# Editing a nanobody against DNA gyrase inhibitory protein

This site on DNA gyrase inhibitory protein, from Gammaproteobacteria, asks a binder to cover aromatic and aliphatic side chains while also accommodating the charged groups and backbone carbonyls beside them. Burying the first kind of surface generally pays, but burying the second is costly unless the binder supplies polar partners.

Target sequence: MNYEIKQEEKRTVAGFHLVGPWEQTVKKGFEQLMMWVDSKNIVPKEWVAVYYDNPDETPAEKLRCDTVVTVPGYFTLPENSEGVILTEITGGQYAVAGSSCSR

Starting nanobody sequence: QVQLVESGGGSVQAGGSLRLSCAASGNTSRIVIMGWFRQAPGKEREGVAALMKIAGITYYADSVKGRFTVSLDNAKNTVYLQMNSLKPEDTALYYCAARVSGTLRRFLRGNTADYWGQGTQVTVSA

A model of the two together, with the target as the first chain:
């Protein structure tokens, strides 16, 4: 199945919201996410970074990002998932690991 | 339908350096993790180093920490292994490997991958 054809679908994601310089927080966020994914035996589909700010206009210490994995639509957070956000995203605002064909 | 092609293997004296390359081609957009395994004669294959393509997060086996560096050229879909301060016990057939899911720890410790290269020999003489 080719996910490129289905870029319009909403994607359920779970992970962490971080604030601070992106060169630090994105890496730290994915490290934290990987530990959570491992500890809960989650099988991630895609690893996604979501960037909310313009670094030319927002001080580095206030930059916002999310580091998340895509999960099935029926997914619910396991016990002891404190700080983990569960939400939906659509195409166009994120970087996906290993993909150059997404918008 | 991913192909992984290693290069850069060879013979060096202890204390020397080598840089391995692994070019990925085909349907590479789904690859999440790339890395290196090695197998010495008479031993089980073991994970050496890996990275997650997003954010460049890396993970190393304890035996190579501080001596080996894994890196990625995203534009070329090529992962590198810079090997410094080589020891005779680093002698092995080095394999490039890739996964479309999972984490770095599961990849290296699980000794499993979705795609494997054919291997490139590294020989370190005393």
């Amino acid at each position: 199945m080719n996910y490129e054809i289905k870029q319009e679908e909403k994607r359920t994601v779970a992970g962490f919201h971080l604030v601070g310089p992106w060169e630090q927080t994105v890496k730290k966020g994915f490290e934290q996410l990987m530990m959570w994914v491992d500890s809960k035996n989650i099988v991630p589909k895609e690893w996604v970074a979501v960037y909310y700010d313009n670094p030319d206009e927002t001080p580095a210490e206030k930059l916002r990002c999310d580091t998340v994995v895509t999960v099935p639509g029926y997914f619910t957070l396991p016990e002891n998932s404190e700080g983990v956000i569960l939400t939906e995203i659509t195409g166009g605002q994120y970087a996906v690991a290993g993909s150059s064909c997404s918008r | 339908q991913v192909q992984l092609v290693e290069s850069g293997g060879g013979s060096v004296q202890a204390g020397g350096s080598l840089r391995l390359s692994c070019a990925a081609s085909g349907n590479t957009s789904r690859i999440v993790i790339m890395g290196w395994f090695r197998q010495a004669p008479g031993k089980e294959r073991e994970g050496v180093a890996a990275l997650m393509k997003i954010a460049g997060i890396t993970y190393y086996a304890d035996s190579v920490k501080g001596r080996f560096t894994v890196s990625l050229d995203n534009a070329k879909n090529t992962v590198y292994l810079q090997m410094n301060s080589l020891k005779p016990e680093d002698t092995a057939l080095y394999y490039c490997a890739a996964r479309v899911s999972g984490t770095l720890r599961r990849f290296l410790r699980g000794n499993t991958a979705d795609y494997w290269g054919q291997g490139t020999q590294v020989t370190v003489s005393a």

Numbering runs sequentially along each chain, with no antibody scheme. Every structure here, and every gain, loss or tie, is a computational estimate rather than a measurement.

At the start, the binder's CDR2 lies against target Phe30, Glu31 and Met34 on a helix and Trp47 on a strand. CDR1 also touches Trp47, while CDR3 reaches from there across target Met34, Val37 and Asp38 to Ile42. Each trial edits the baseline, the best design so far.

## Trial 1: I57Y, V100E, G102F, R106N

Binder Ile57 in CDR2 rests on target Phe30, Glu31 and Met34. In CDR3, Val100 has no lasting contact, Gly102 grazes target Pro44 and Trp47, and Arg106 forms a salt bridge with target Asp38 and hydrogen bonds to the backbone of Val37 and Ile42.

Modeling suggests that the binder loses affinity with these edits. No reliable pose emerges. Asparagine lacks arginine's charge and reach, and the two new rings may crowd the interface, but the effects cannot be separated.

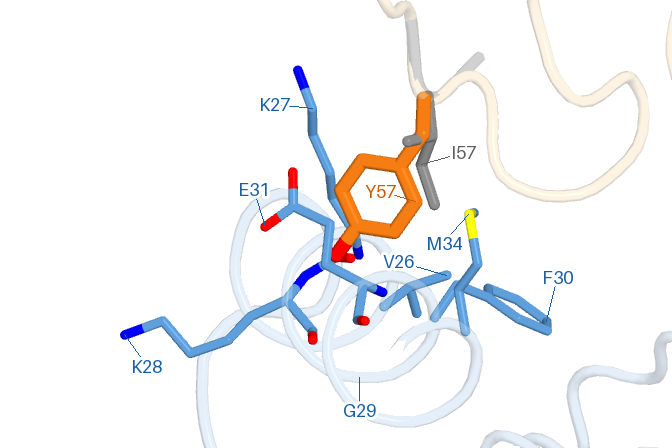
I57Y overlaid on the earlier pose near target Phe30, Glu31 and Met34, with the old side chain gray, the new one orange and target residues blue. Only one of the repeated predictions is pictured each time, with dashes for its possible hydrogen bonds; only those that persist from model to model count as bonds in the text.

## Trial 2: S101H, R109E

In CDR3, binder Ser101 brushes target Pro44, and Arg109 makes no regular contact.

With both edits, the binder may well bind just as before, so the baseline stays. Neither new residue holds a contact, which may explain why even a charge reversal passes unnoticed.

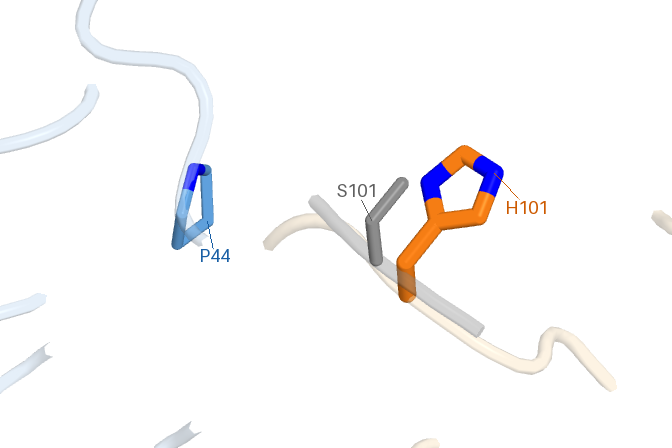
S101H beside target Pro44.

## Trial 3: M52Y, L104V

Binder Met52 in CDR2 leans on target Trp47, and Leu104 in CDR3 on target Met34.

Computed against the baseline, the pair is negative for binding. The variant cannot be placed with confidence. Tyrosine may push a hydroxyl into nonpolar surroundings, or the shorter valine may fall short of Met34.

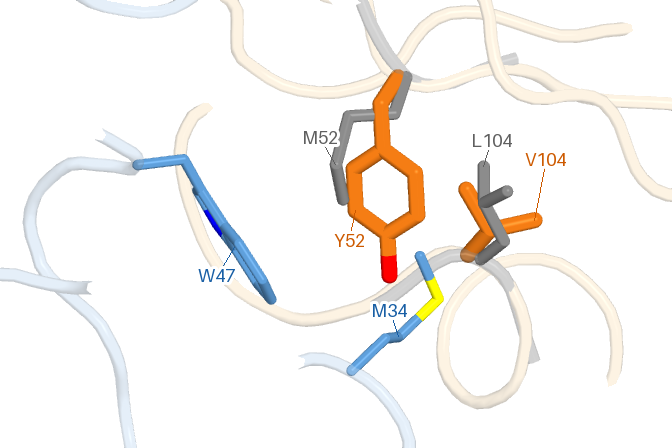
M52Y and L104V overlaid on the earlier pose, with target Met34 and Trp47.

## Trial 4: T28I, S29D, R106N, N111G

Binder Thr28 in CDR1 and Asn111 in CDR3 have no steady partners, and Ser29 skims target Ala97. Arg106 bonds to target Asp38 and the nearby backbone.

The variant is predicted to bind less tightly than the baseline, and its pose is uncertain. R106N is shared with trial 1 and alone among these edits removes substantial contacts, making it a suspect.

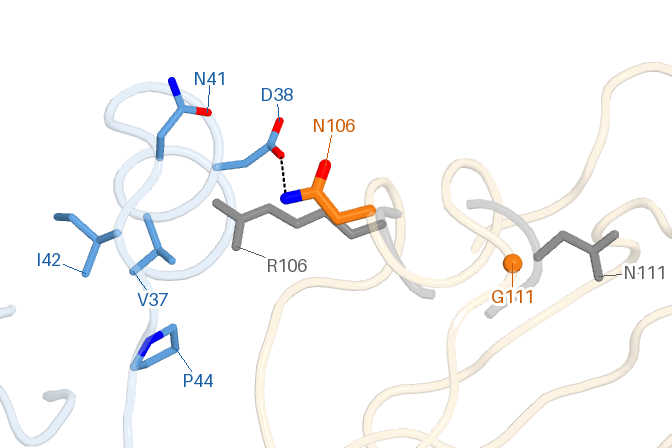
R106N and N111G, with target Val37, Asp38, Asn41 and Ile42.

## Trial 5: V32I, A55L, T103L, R106L

Binder Val32 in CDR1 touches target Trp47, and Ala55 in CDR2 touches target Phe30. Thr103 in CDR3 nestles among target Met34, Val37, Asp38 and Trp47 and, like Arg106, makes a polar bond to Asp38.

Were the binder to take on these edits, the expected result would be a loss of binding. No dependable pose is found. Leucines cannot hydrogen bond through their side chains, so Asp38 would lose both partners, though added bulk may also matter.

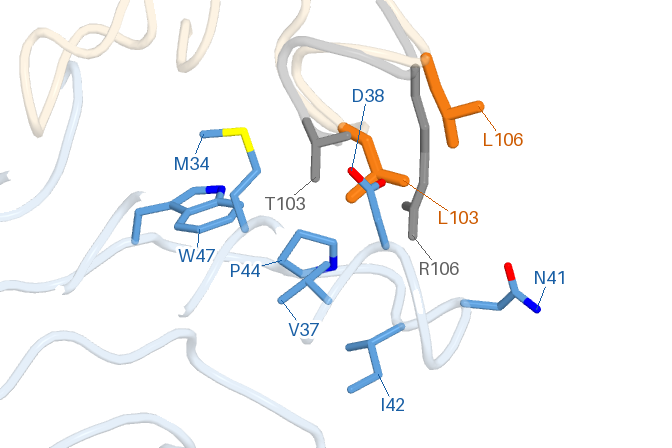
T103L and R106L overlaid on the earlier pose around target Val37, Asp38 and Trp47.

## Trial 6: S29N, I57L, G102S, L104F

Binder Ser29 lightly touches target Ala97, as Gly102 does target Pro44 and Trp47. Ile57 and Leu104 both lie on the target helix and share Met34.

Modeling points to lower affinity, without a trustworthy pose. Reshaping two helix contacts or giving position 102 a side chain could spoil the fit, but no edit is isolated.

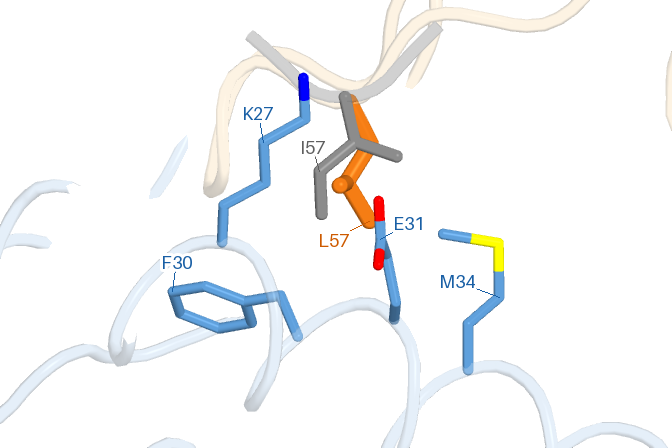
I57L overlaid on the earlier pose beside target Lys27, Phe30, Glu31 and Met34.

## Trial 7: V32L, T103A

Binder Val32 and Thr103 both meet target Trp47. Thr103 also contacts target Met34 and Val37 and hydrogen bonds to Asp38.

In the model, this binder may well bind less avidly, and its placement is unresolved. Alanine gives up threonine's hydroxyl and some of its packing surface, while leucine may be too large at position 32.

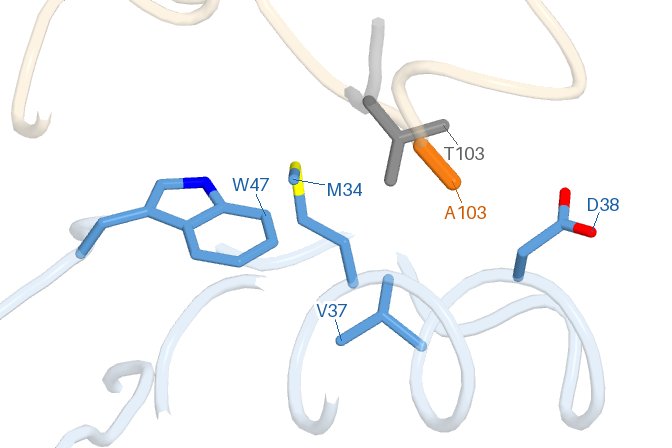
T103A among target Met34, Val37, Asp38 and Trp47.

## Trial 8: R99I, S101H

Binder Arg99 in CDR3 has no consistent target contact, and Ser101 only brushes target Pro44.

The computed outcome is positive for binding, and both edits enter the baseline. His101 lightly touches target Pro44 and Lys45, while Ile99 stays out of contact. These slight contacts hardly explain the gain. Since S101H brought none alongside R109E, Ile99 may help indirectly by shaping the loop, or R109E may have masked a benefit.

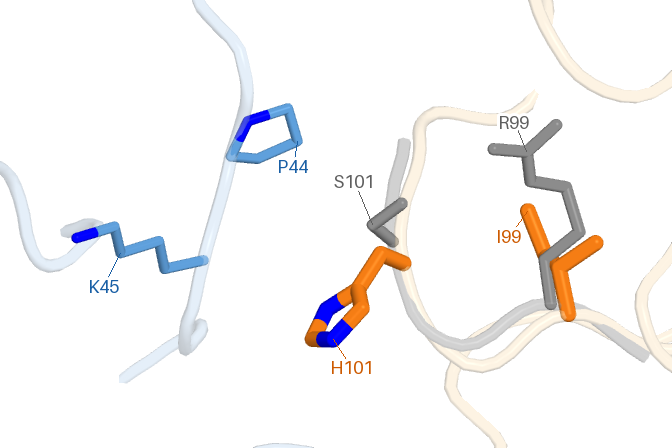
S101H and R99I near target Pro44 and Lys45.

## Trial 9: V32A, M52F

In this baseline, binder Val32 only grazes target Trp47, while Met52 lies against target Met34 and Trp47.

The variant is predicted to bind more tightly, and both edits carry forward. Ala32 still grazes Trp47, and Phe52 adds target Phe30 to methionine's contacts. A nonpolar ring plausibly suits this hydrophobic patch, perhaps with room provided by the smaller alanine. The tyrosine of trial 3 had both a hydroxyl and different companions, so the hydroxyl cannot be singled out.

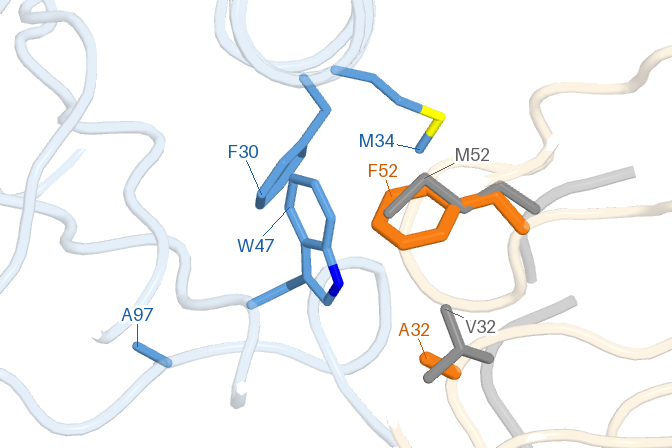
M52F and V32A with target Phe30, Met34 and Trp47.

## Trial 10: G56D, H101N, G110T, A113Y

Binder Gly56 in CDR2 skims target Lys27. His101 now rests on target Lys45 and hydrogen bonds to its backbone. Gly110 and Ala113 in CDR3 have no regular partners.

Adopting these edits would bring a large predicted loss of binding. No credible pose remains. Asparagine may not reproduce histidine's reach and packing, or the bulky tyrosine may disturb CDR3.

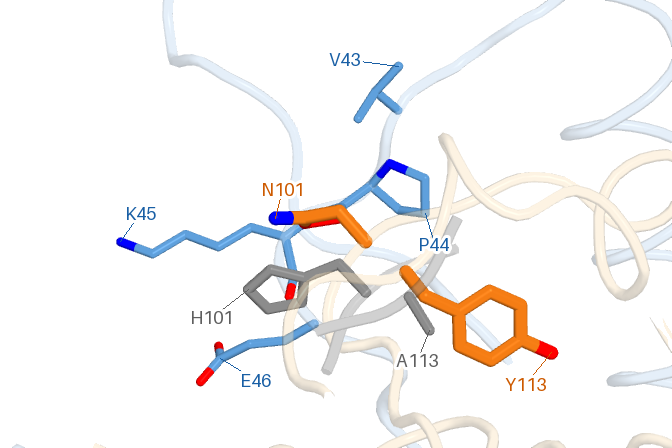
H101N and A113Y near target Pro44, Lys45 and Glu46.

## Trial 11: R30S, G56D, G110T, N111G

Binder Arg30 in CDR1 and Gly110 and Asn111 in CDR3 make no steady contact. Gly56 skims target Lys27.

Modeling suggests that the binder gains affinity, and all four edits join the baseline. Asp56 still only skims Lys27 and the others remain unpartnered, so contacts do not explain the gain. Charge or loop shape might. With G56D and G110T tolerated here, H101N and A113Y become the likelier causes of the preceding loss.

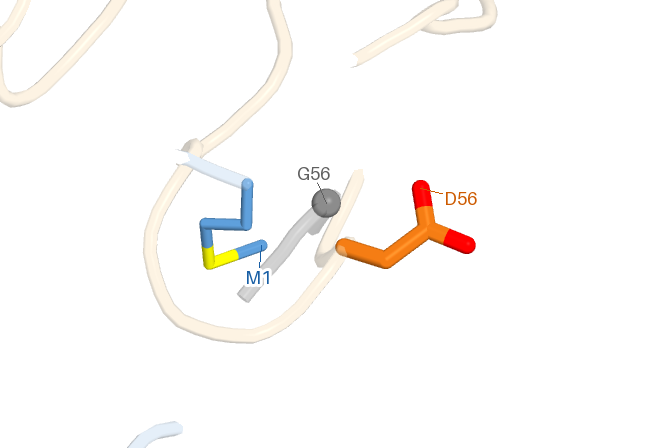
G56D, with target Met1.

## Trial 12: I54W, D56Q, I57E, G102L

Binder Ile54 in CDR2 sits against target Phe30 and Trp47, Asp56 grazes target Lys27, and Ile57 covers target Lys27, Phe30 and Glu31. The backbone of Gly102 now hydrogen bonds to target Trp47.

This variant may well bind far less avidly, according to modeling that yields no firm pose. Tryptophan and leucine could overfill close contacts, and glutamate would put negative charge near Phe30 and Glu31.

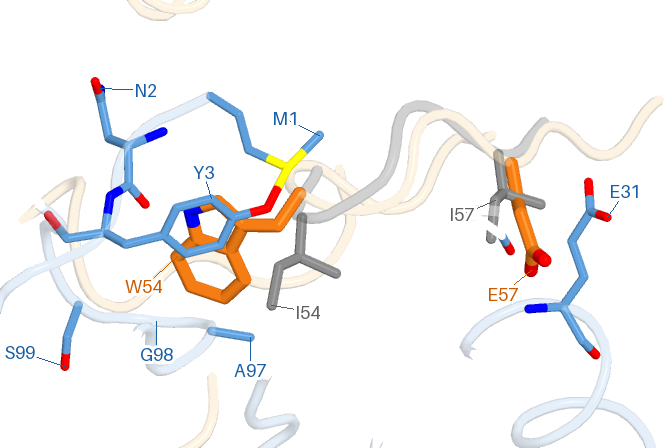
I54W and I57E overlaid on the earlier pose, with target residues including Lys27, Glu31 and Ala97.

## Trial 13: I31N, T103V

Binder Ile31 in CDR1 brushes target Gly98. Thr103 contacts target Met34, Val37 and Trp47 and hydrogen bonds to Asp38.

The computed effect on binding is negative, and the pose shifts. Binder Asn31 lies on Trp47 and bonds to its backbone, and binder Arg105 gains a salt bridge with Asp38. Val103, however, touches Met34, Asp38 and Pro44 without a hydrogen bond. Binder Phe52 leaves target Phe30, and Gly102 loses its bond to Trp47. Valine is nearly threonine's shape, so the missing hydroxyl is a plausible cause, although Asn31 could also drive the shift.

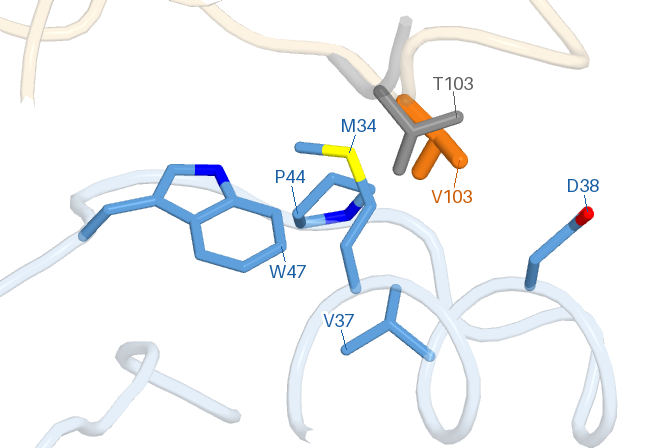
T103V among target Met34, Val37, Asp38, Pro44 and Trp47.

## Trial 14: S29V, S30G, F52L, K53Y

Binder Ser29 skims target Ala97, Gly98 and Ser99, and Phe52 contacts target Phe30, Met34 and Trp47. Ser30 and CDR2's Lys53 have no lasting partners.

The variant is expected to bind less tightly. Val29 grazes target Met1, Gly30 forms a backbone hydrogen bond with it, and Tyr53 finds no partner. Leu52 misses Phe30. Binder Ile54 gains target Val48, but His101 loses its bond to target Lys45 and Thr103 leaves Trp47. The new contacts apparently fail to repay the cost of these edits.

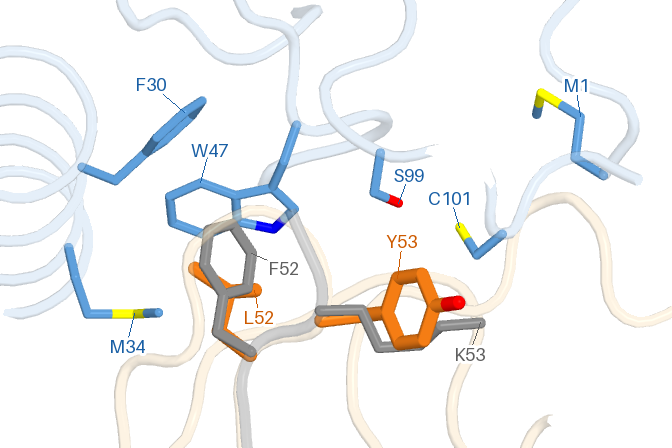
F52L and K53Y with target Met1, Phe30, Met34 and Trp47.

## Trial 15: T28I, F52L

Binder Thr28 makes no regular contact, while Phe52 spans target Phe30, Met34 and Trp47.

Taking on this pair would leave predicted binding about unchanged, so the baseline stays. Ile28 remains unpartnered, and Leu52 keeps only Met34 and Trp47. Again binder His101 loses its bond and Thr103 leaves Trp47, while Ile54 gains target Val48 and, this time, Thr103 gains target Pro44. Leucine thus seems adequate, suggesting that the preceding loss involved S29V, S30G or K53Y.

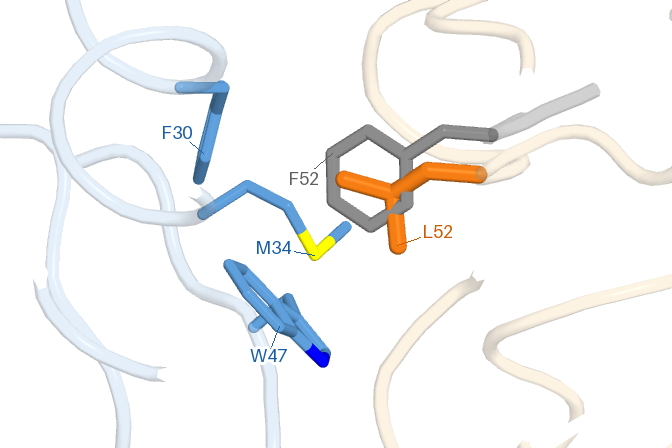
F52L beside target Phe30, Met34 and Trp47.

## Trial 16: K53V, R106S

Binder Lys53 has no steady contact. Arg106 pairs with target Asp38, bonds to the backbone of Val37 and Ile42, and leans on Asn41.

Modeling indicates a large loss of affinity. Val53 just reaches target Met1, Ser106 holds no contact, and binder Thr103 comes away from target Met34. Serine is too short to replace arginine's network, the likeliest cause, though K53V may contribute.

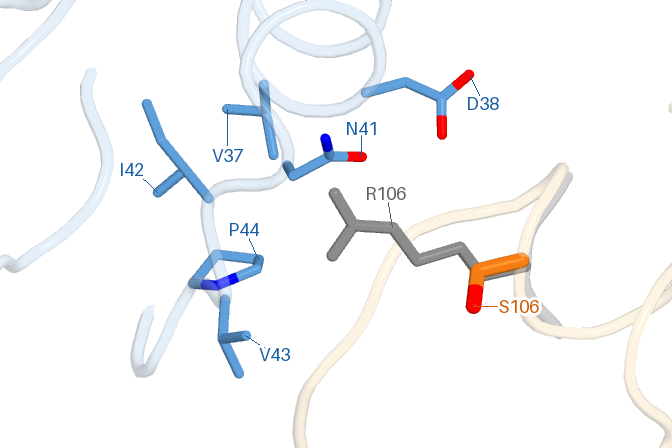
R106S with target Val37, Asp38, Asn41 and Ile42.

## Trial 17: I57L, G102E

Binder Ile57 lies on target Lys27, Phe30 and Glu31, and Gly102 bonds through its backbone to target Trp47.

With these edits, the modeled binder may well bind much less avidly. Leu57 keeps the same partners, but Glu102 loses the bond and only brushes target Pro44 and Trp47. Binder Thr103 also leaves Trp47, and Arg106 loses its bond to target Val37. This pattern points toward G102E, whose side chain may keep CDR3 from settling closely.

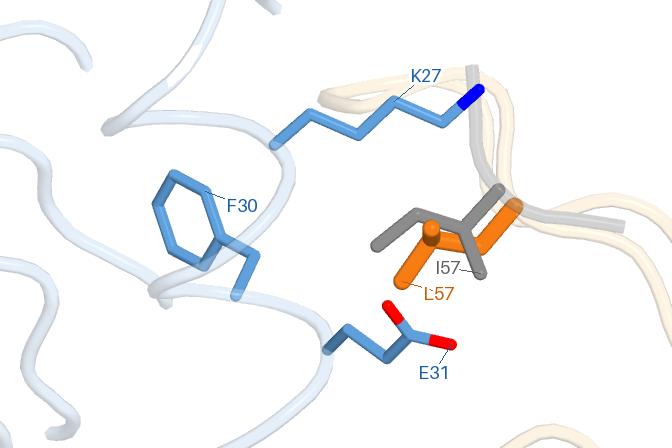
I57L against target Lys27, Phe30 and Glu31.

## Trial 18: A32G, K53P

Binder Ala32 grazes target Trp47, and Lys53 has no consistent partner.

The computed outcome is strongly negative for binding. Neither new residue holds a contact, and binder Asp56 gains a backbone hydrogen bond to target Lys27. Contacts do not account for so large a loss. Glycine's flexibility or proline's constrained backbone may distort the loops.

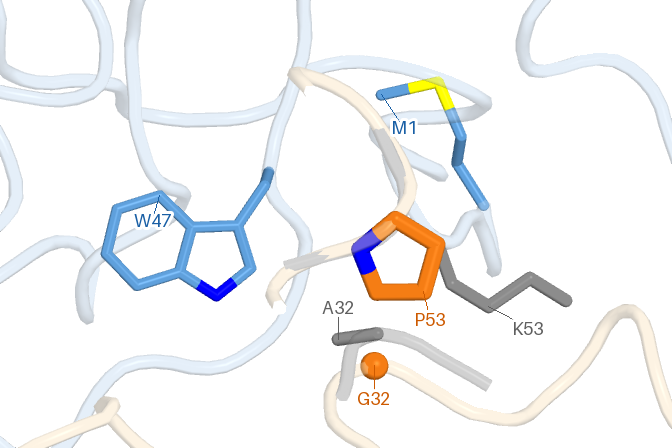
A32G and K53P with target Met1 and Trp47.

## The resulting design

The best design comes from trial 11 and carries R30S, V32A, M52F, G56D, R99I, S101H, G110T and N111G. It is predicted to bind far better than the start, with a confidently modeled interface.

Final sequence: QVQLVESGGGSVQAGGSLRLSCAASGNTSSIAIMGWFRQAPGKEREGVAALFKIADITYYADSVKGRFTVSLDNAKNTVYLQMNSLKPEDTALYYCAAIVHGTLRRFLRTGTADYWGQGTQVTVSA

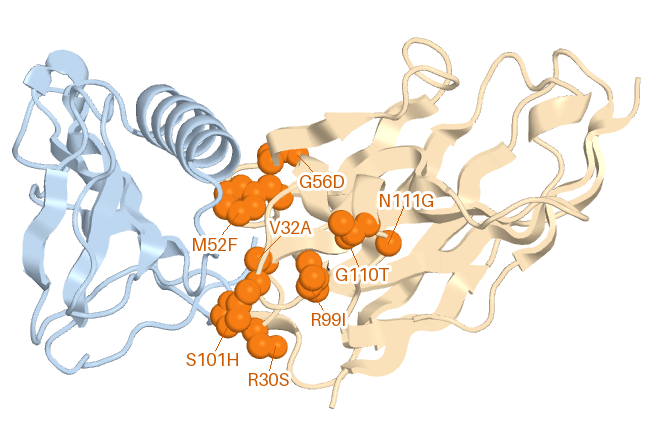
The final complex, with the target pale blue, the binder pale orange and side chains that differ from the start as orange spheres.

## What this target wants

The predictions favor nonpolar cover for target Phe30, Met34 and Trp47. Phenylalanine at binder position 52 supplies it, with leucine apparently comparable, supported by Ile54, Ala55, Ile57 and Leu104.

In the binder's CDR3, they favor a long, positive Arg106 for target Asp38 and the adjoining backbone, a compact hydroxyl-bearing Thr103 for the same aspartate, and Gly102 for a close approach to target Trp47. His101 adds a bond to the backbone of target Lys45, though one variant loses that bond with little predicted change.

Because edits came in groups, these preferences are inferences. The predictions argue against replacing binder Arg106 or Thr103, adding a side chain at 102, or crowding CDR2 with bulky residues. They also counsel care at binder position 53: it has no steady target contact, yet every variant that changed it is predicted to bind worse.